Designing a minibinder against a Bradyrhizobium pilus assembly protein

An exposed beta strand poses a double chemical problem: a partner has to satisfy its backbone hydrogen bonds while also fitting the greasy and polar side chains around it. Here that surface belongs to a pilus assembly protein N-terminal domain-containing protein from Bradyrhizobium. All the complexes are models, and every binding outcome is a prediction drawn from them.

Target sequence: MSGSTSSIELDRSFENILVGNADLIDVHRLGDRLVVVEALAAGSSNLIFVDRRSIAIANIRIIVSNSNAM

Starting binder, 92 residues: SYNIGFIVISKGPGAKISHEQKIELFTNVISSIKRRKKEKKLSKEDKKEAKKMIKEGEKALKKVKKDPNVPDQEAIRKLLKLWEVIDMMKAV

A model of the two together, with the target as the first chain:
């Protein structure tokens, strides 16, 4: 499966997302536990999911690489 | 097109944010506010708010650079306030 998007589903609800580098990825919230990550450029960035108390519940490193399909 | 990989750094309540990640987060959001302030036609009130929040962001960044022990929750709350400015600018 290749493409410029991928989904992340958490095992608990999050309130907000902190994006380490919004030039690399765009994040679309689809639900209380679900986001879609769209790749914009090669590189790496963290996504930090936080609950309603502003406590981090996940820290995920996103690595975007060129597929050489183009 | 791109391949997207994931590495879980930490998970569960109290997931850690490193000192370097805090610096990166503040640096990037402040830069984004500054860039958008230049690019967008904003009302007087919105320009004033953006300018205020840039100053608050830079103050927070200085504190984080000097102190690797700034609590994650404190940093998160300040970062969320800065991202609200970007959301306001998207509505223009």

The binder's first strand pairs with the target from Asn59 to Ser65, a loop follows, and helices 1 and 3 cover the neighboring face. Each step modifies the running best and is compared with it.

Step 1 combines p.Phe6Met, p.Glu24Arg, p.Gln73His and p.Leu80Phe. Phe6 lies against target Ser6, Ile8, Ile60 and Ile62, Glu24 has no steady partner, Gln73 hydrogen bonds to target Arg53's backbone, and Leu80 meets target Asn16 and Leu18. Predicted affinity is lower. Phe80 reaches more surface, but Met6 loses Ile60 and His73 loses the hydrogen bond. No single replacement can be blamed.

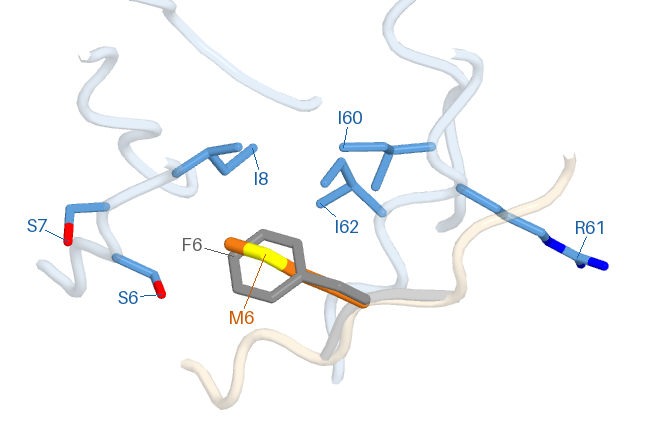
The p.Phe6Met site near target Ile8, Ile60 and Ile62, with the old side chain gray, the new one orange and target residues blue. Here and below, any dashes link polar atoms that lie close in one sampled model; some don't hold up in repeat predictions, and the text doesn't count them.

Step 2 tests p.Glu24Phe, at a helix 1 position without a steady target contact. The calculation disfavors it. The ring does reach target Gly20, so the contacts alone do not explain the drop.

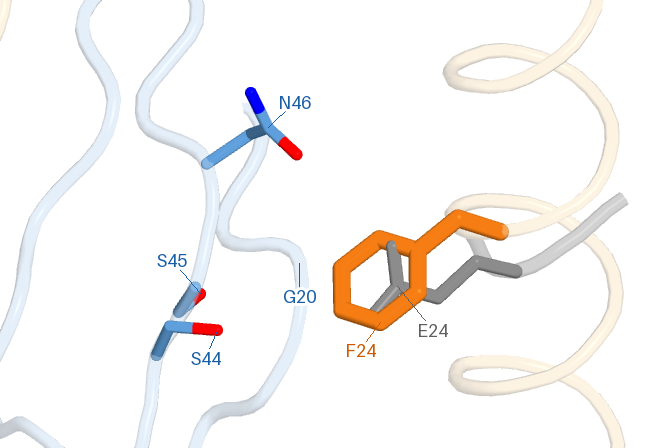
The p.Glu24Phe site with target Gly20, Ser44 and Asn46.

Step 3 is p.Gly14Ser, in the loop, where glycine makes a backbone hydrogen bond with target Ala56. This is predicted to be beneficial and becomes the running best. Ser14 only grazes target Ile55 and Ala56, and the bond is gone, leaving the gain unexplained.

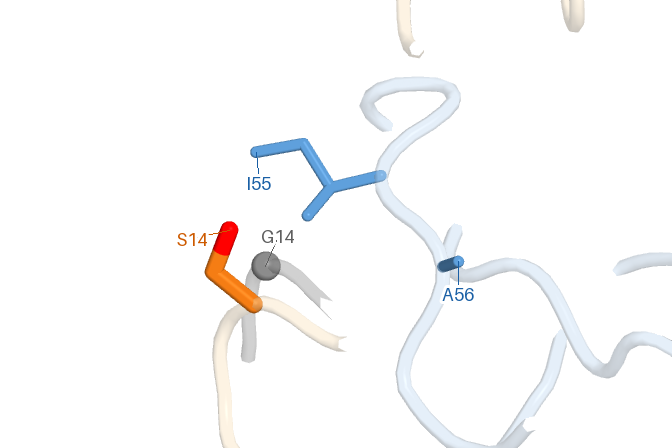
The p.Gly14Ser site with target Ile55 and Ala56.

Step 4, p.Ile76Leu, alters a helix 3 residue resting on target Leu18, Val50, Ser54 and Ala56. It is predicted to be neutral and is not kept. Leucine shifts to target Ile55 and Ala56, apparently trading one modest patch for another.

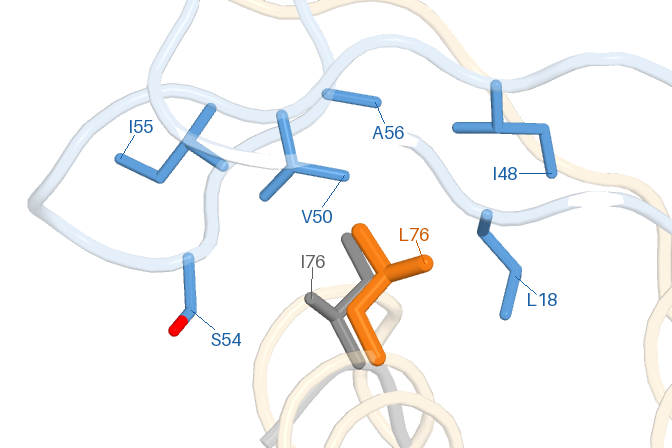
The p.Ile76Leu site with target Leu18, Val50, Ile55 and Ala56.

Step 5 introduces p.Ile17Glu, where the loop leans on target Ile48. Predicted affinity is far lower. Glutamate finds no steady partner, and binder Ala15 and Lys16 lose their backbone hydrogen bonds to target Ala56 and Asn59. A carboxylate is costly to bury against hydrocarbon, and removing this hydrophobic anchor probably unseats the loop.

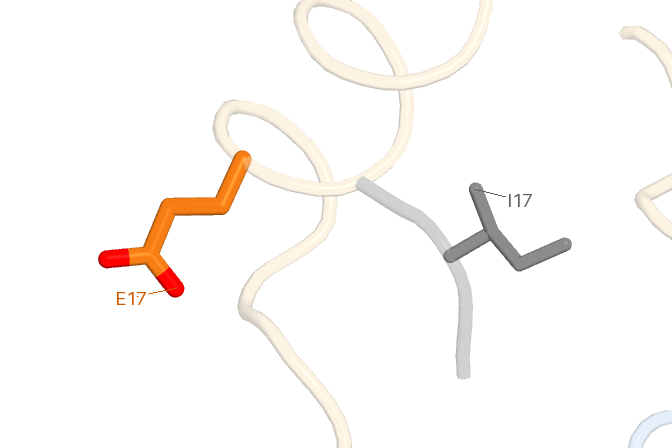
The p.Ile17Glu site, with the old binder laid onto the new pose and no target residue close enough to draw.

Step 6 pairs p.Leu25Met and p.Val29Asn in helix 1. Leu25 touches target Ile48, while Val29 has no steady contact. The pair is computed to be favorable, and both are carried forward. Met25 keeps Ile48 and adds target Gly20, and Asn29 hydrogen bonds to the backbone of target Val19 and Gly20. Binder Asn28 loses its bond to Gly20, while binder Ser32 gains one to target Asp23. An amide plausibly suits this exposed backbone, though neither replacement is tested alone.

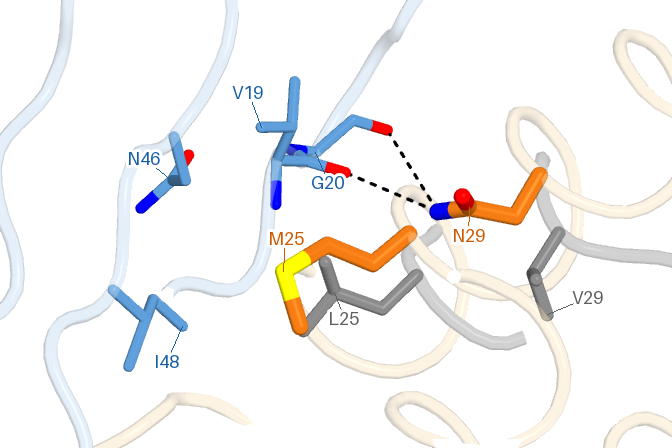
The p.Leu25Met and p.Val29Asn sites with target Val19, Gly20 and Ile48.

Step 7 makes p.Lys11Arg, at a strand residue that brushes target Asp11, Ile57 and Ala58. Predicted affinity is about unchanged, so lysine stays. Arginine just skims Ile57, suggesting that neither cation is much engaged.

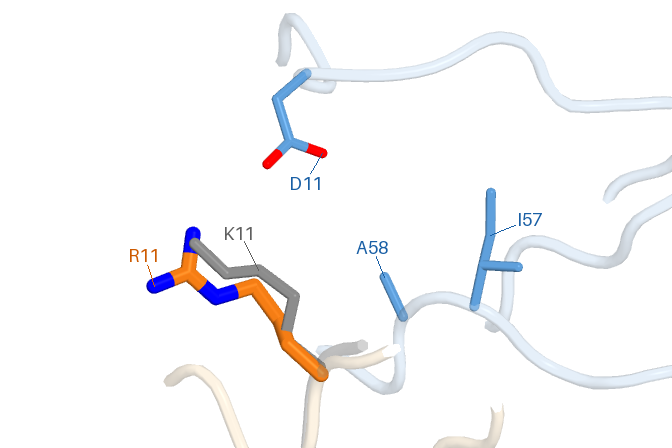
The p.Lys11Arg site with target Asp11, Ile57 and Ala58.

Step 8 combines p.Tyr2Lys, p.Asn3Gln, p.Ile7Met and p.Glu24Gln. Tyr2 nestles among target Ala39, Leu40, Ala41, Val64 and Asn66 and hydrogen bonds to Leu40's backbone. Asn3 pairs with target Ser65, Ile7 touches target Ile63, and Glu24 now forms a salt bridge with target Arg61. The set is expected to hurt. Strand pairing survives, but the Leu40 bond, the Asn66 and Ile63 contacts and the salt bridge disappear. Any of these losses could contribute.

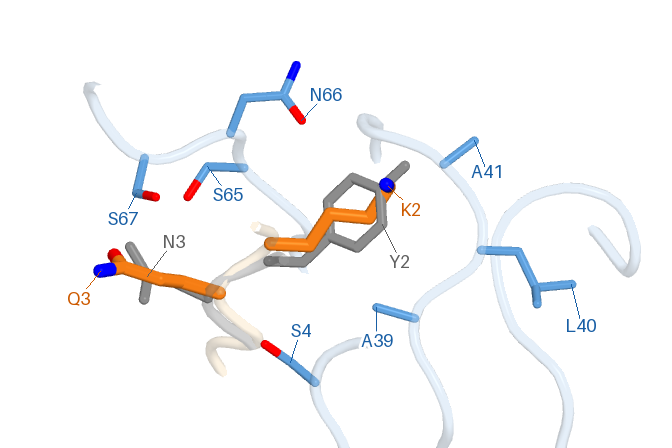
The p.Tyr2Lys and p.Asn3Gln sites with target Leu40, Ala41, Ser65 and Asn66.

Step 9 tries p.Ile7Arg. The isoleucine pairs through its backbone with target Arg61 and lies against target Ile63. The calculation is indifferent, and isoleucine remains. Arginine preserves the pairing without the Ile63 contact, so the main chain seems to matter most here.

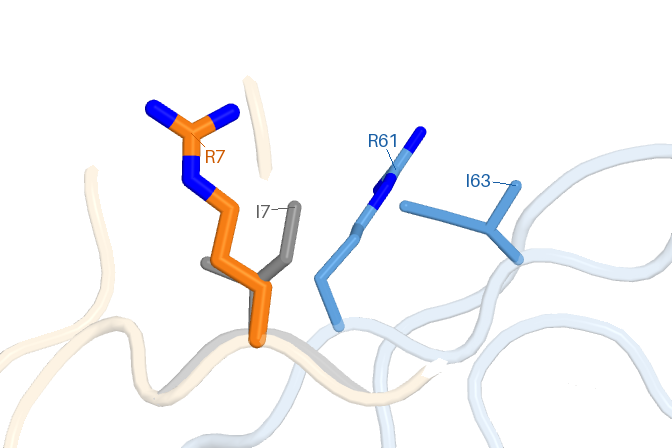
The p.Ile7Arg site with target Arg61 and Ile63.

Step 10 is p.Asn28Tyr, where helix 1 touches target Asn21. The replacement is computed to be neutral and is set aside. Tyrosine meets the same residue, and its extra bulk apparently adds little.

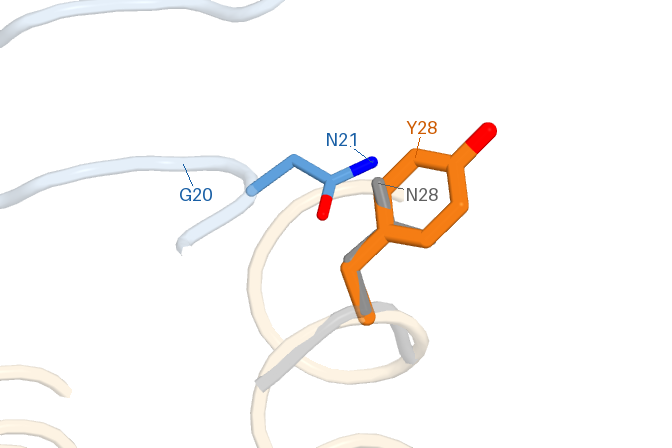
The p.Asn28Tyr site with target Gly20 and Asn21.

Step 11 joins p.Ala15Lys and p.Ile76Trp. Ala15 bonds to target Ala56's backbone and fits against Ala56, Ile57 and Ala58, while Ile76 covers the patch around target Leu18 and Val50. Together they are predicted to be strongly deleterious. Lys15 touches only target Ile55, Trp76 loses Val50, and binder Lys16 loses its bond to target Asn59. Both sites border Ala56, so crowding is plausible, but their shares cannot be separated.

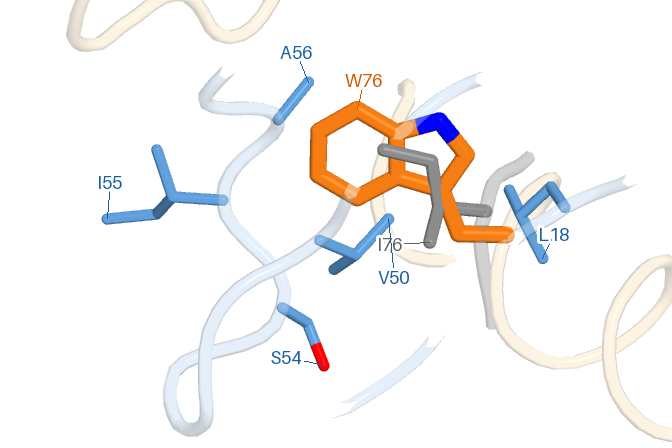
The p.Ile76Trp site with target Leu18, Val50, Ser54 and Ala56.

Step 12 applies p.Ile76Val to the same isoleucine over target Leu18 and Val50. Predicted affinity hardly moves, and the running best stands. Valine retains only target Ser54, while binder Arg77 gains a bond to target Arg53's backbone. As with leucine, the exact aliphatic shape seems unimportant.

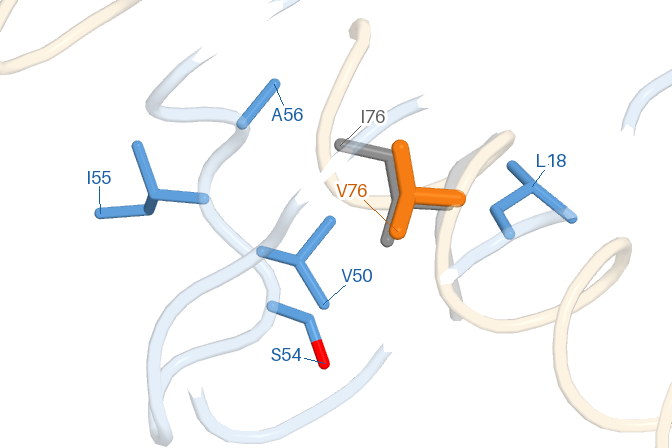
The p.Ile76Val site with target Leu18, Val50 and Ser54.

Step 13 tests p.Ile9Asn. This strand residue pairs with target Asn59 and touches both Asn59 and Arg61. The change is predicted to be neutral and is not adopted. Asparagine gives up Arg61 but hydrogen bonds to target Asn46, perhaps an even exchange.

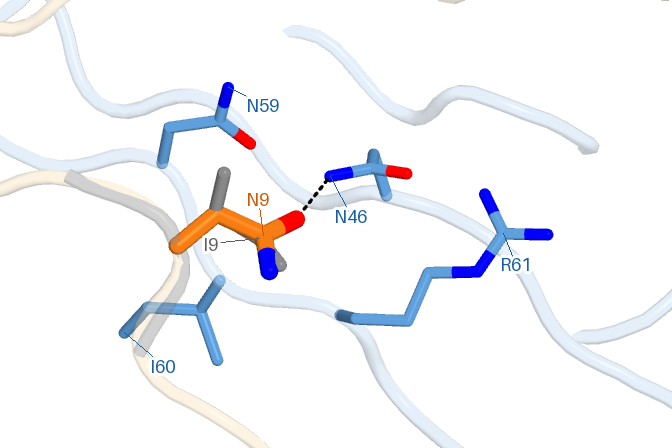
The p.Ile9Asn site with target Asn46, Asn59 and Arg61.

Step 14 combines p.Ile9Asn, p.Ser10Ala, p.Ser14Gly and p.Trp83Gln. Ile9 and Ser10 pair with target Asn59, Ser14 grazes target Ile55 and Ala56, and Trp83 in helix 3 rests on target Val19 and Ala22. Predicted affinity is higher, and the whole set enters the running best. Asn9 again reaches target Asn46, Ala10 keeps its pairing, Gly14 recovers the Ala56 bond, and Gln83 hydrogen bonds to the backbone of target Ile17 and Val19. Since Asn9 alone is neutral and serine was earlier favored at 14, Gln83 is an attractive explanation, but it is never isolated.

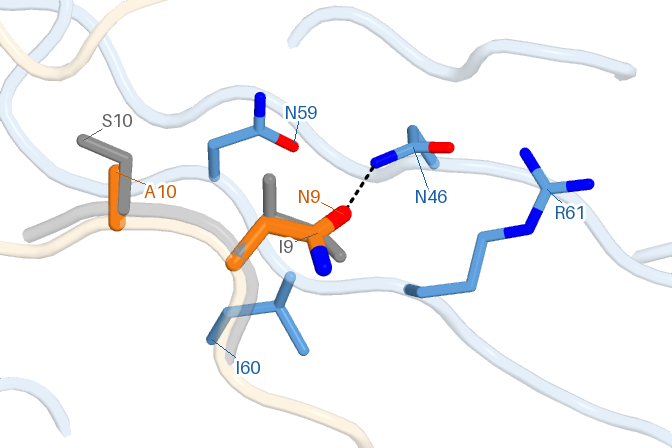
The p.Ile9Asn and p.Ser10Ala sites with target Asn46, Asn59 and Arg61.

Step 15 brings together p.Ala10Asn, p.Ala15Tyr, p.Asn28Tyr and p.Gln73Tyr. The old residues contact, respectively, target Asn59, Ala56 through Ala58, Asn21, and Arg53 with Ser54. The combination is computed to be unfavorable. Asn10 and Tyr28 keep their partners, but Tyr73 has none, and Tyr15 exchanges Ile57 and Ala58 for Asn59. Binder Asn9 and Lys16 lose their bonds to target Asn46 and Asn59. Bulk at 15 is one suspect.

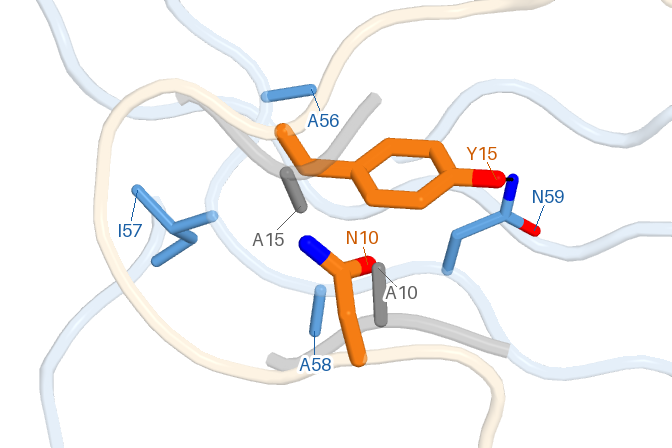
The p.Ala15Tyr and p.Ala10Asn sites with target Ala56, Ile57, Ala58 and Asn59.

Step 16 makes p.Ala15Leu alone, replacing the methyl group that sits against target Ala56 through Ala58. It is disfavored by the calculation. Leucine keeps those contacts, yet binder Asn9, Lys16 and Asn29 lose bonds to target Asn46, Asn59 and Gly20, respectively. The Lys16 bond vanishes in every variant with a larger residue at 15, suggesting that bulk pushes the loop out of place.

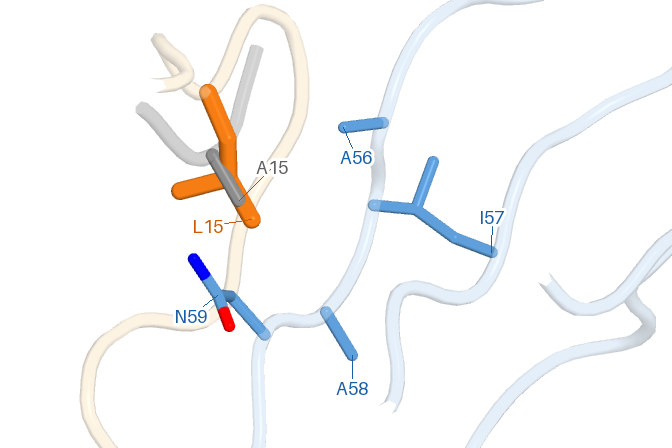
The p.Ala15Leu site with target Ala56, Ile57, Ala58 and Asn59.

Step 17, p.Gln73Ala, removes a side chain that bonds to target Arg53's backbone and touches Ser54. It is expected neither to help nor to hurt, so glutamine stays. Alanine has no steady contact, implying that the bond is worth little, perhaps because water can substitute.

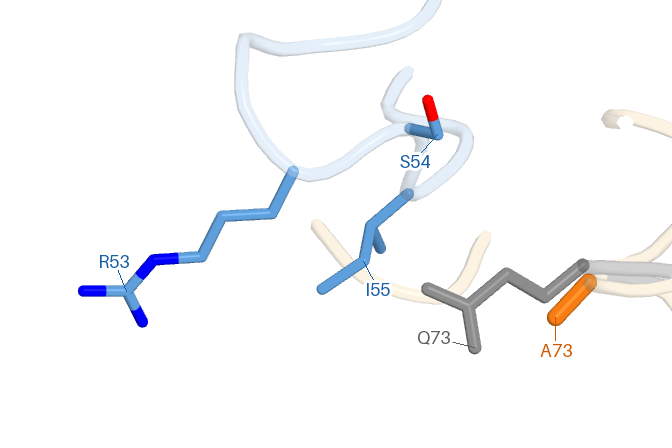
The p.Gln73Ala site with target Arg53, Ser54 and Ile55.

The overall best comes from step 14, with predicted affinity far higher than the start and a confidently modeled interface. It carries p.Ile9Asn, p.Ser10Ala, p.Leu25Met, p.Val29Asn and p.Trp83Gln, with glycine restored at 14.

Final binder: SYNIGFIVNAKGPGAKISHEQKIEMFTNNISSIKRRKKEKKLSKEDKKEAKKMIKEGEKALKKVKKDPNVPDQEAIRKLLKLQEVIDMMKAV

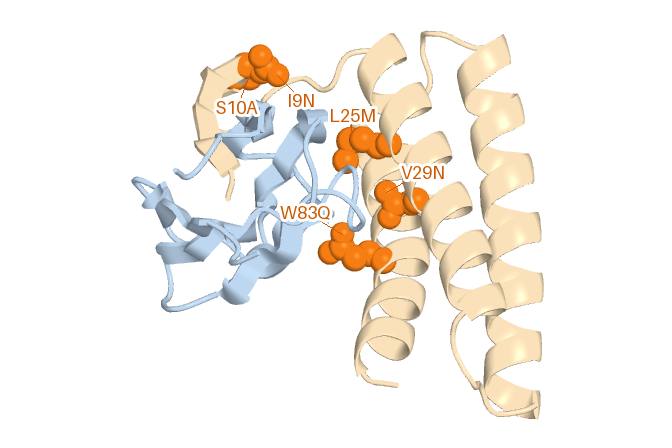
The final complex, with the target pale blue, the binder pale orange and side chains that differ from the start as orange spheres.

For this target, the predictions favor a binder strand paired along target Asn59 to Ser65, followed by a closely fitted loop. The clearest preferences are a small residue at binder position 15, against target Ala56 through Ala58, and a hydrophobic one at 17, against target Ile48. On evidence from combined replacements only, they also favor aromatics at binder positions 2 and 6, methionine at 25, and amides at 29 and 83 that can bond to the target backbone from Ile17 to Gly20. Glutamate at 24, which can reach target Arg61, is worth retaining.

Binder positions 7, 9, 11, 28 and 73 tolerate the single replacements tried, and 76 accepts isoleucine, leucine or valine. The calculations argue against bulk at 15, negative charge at 17 and phenylalanine at 24, and against assuming that an added contact means higher predicted affinity.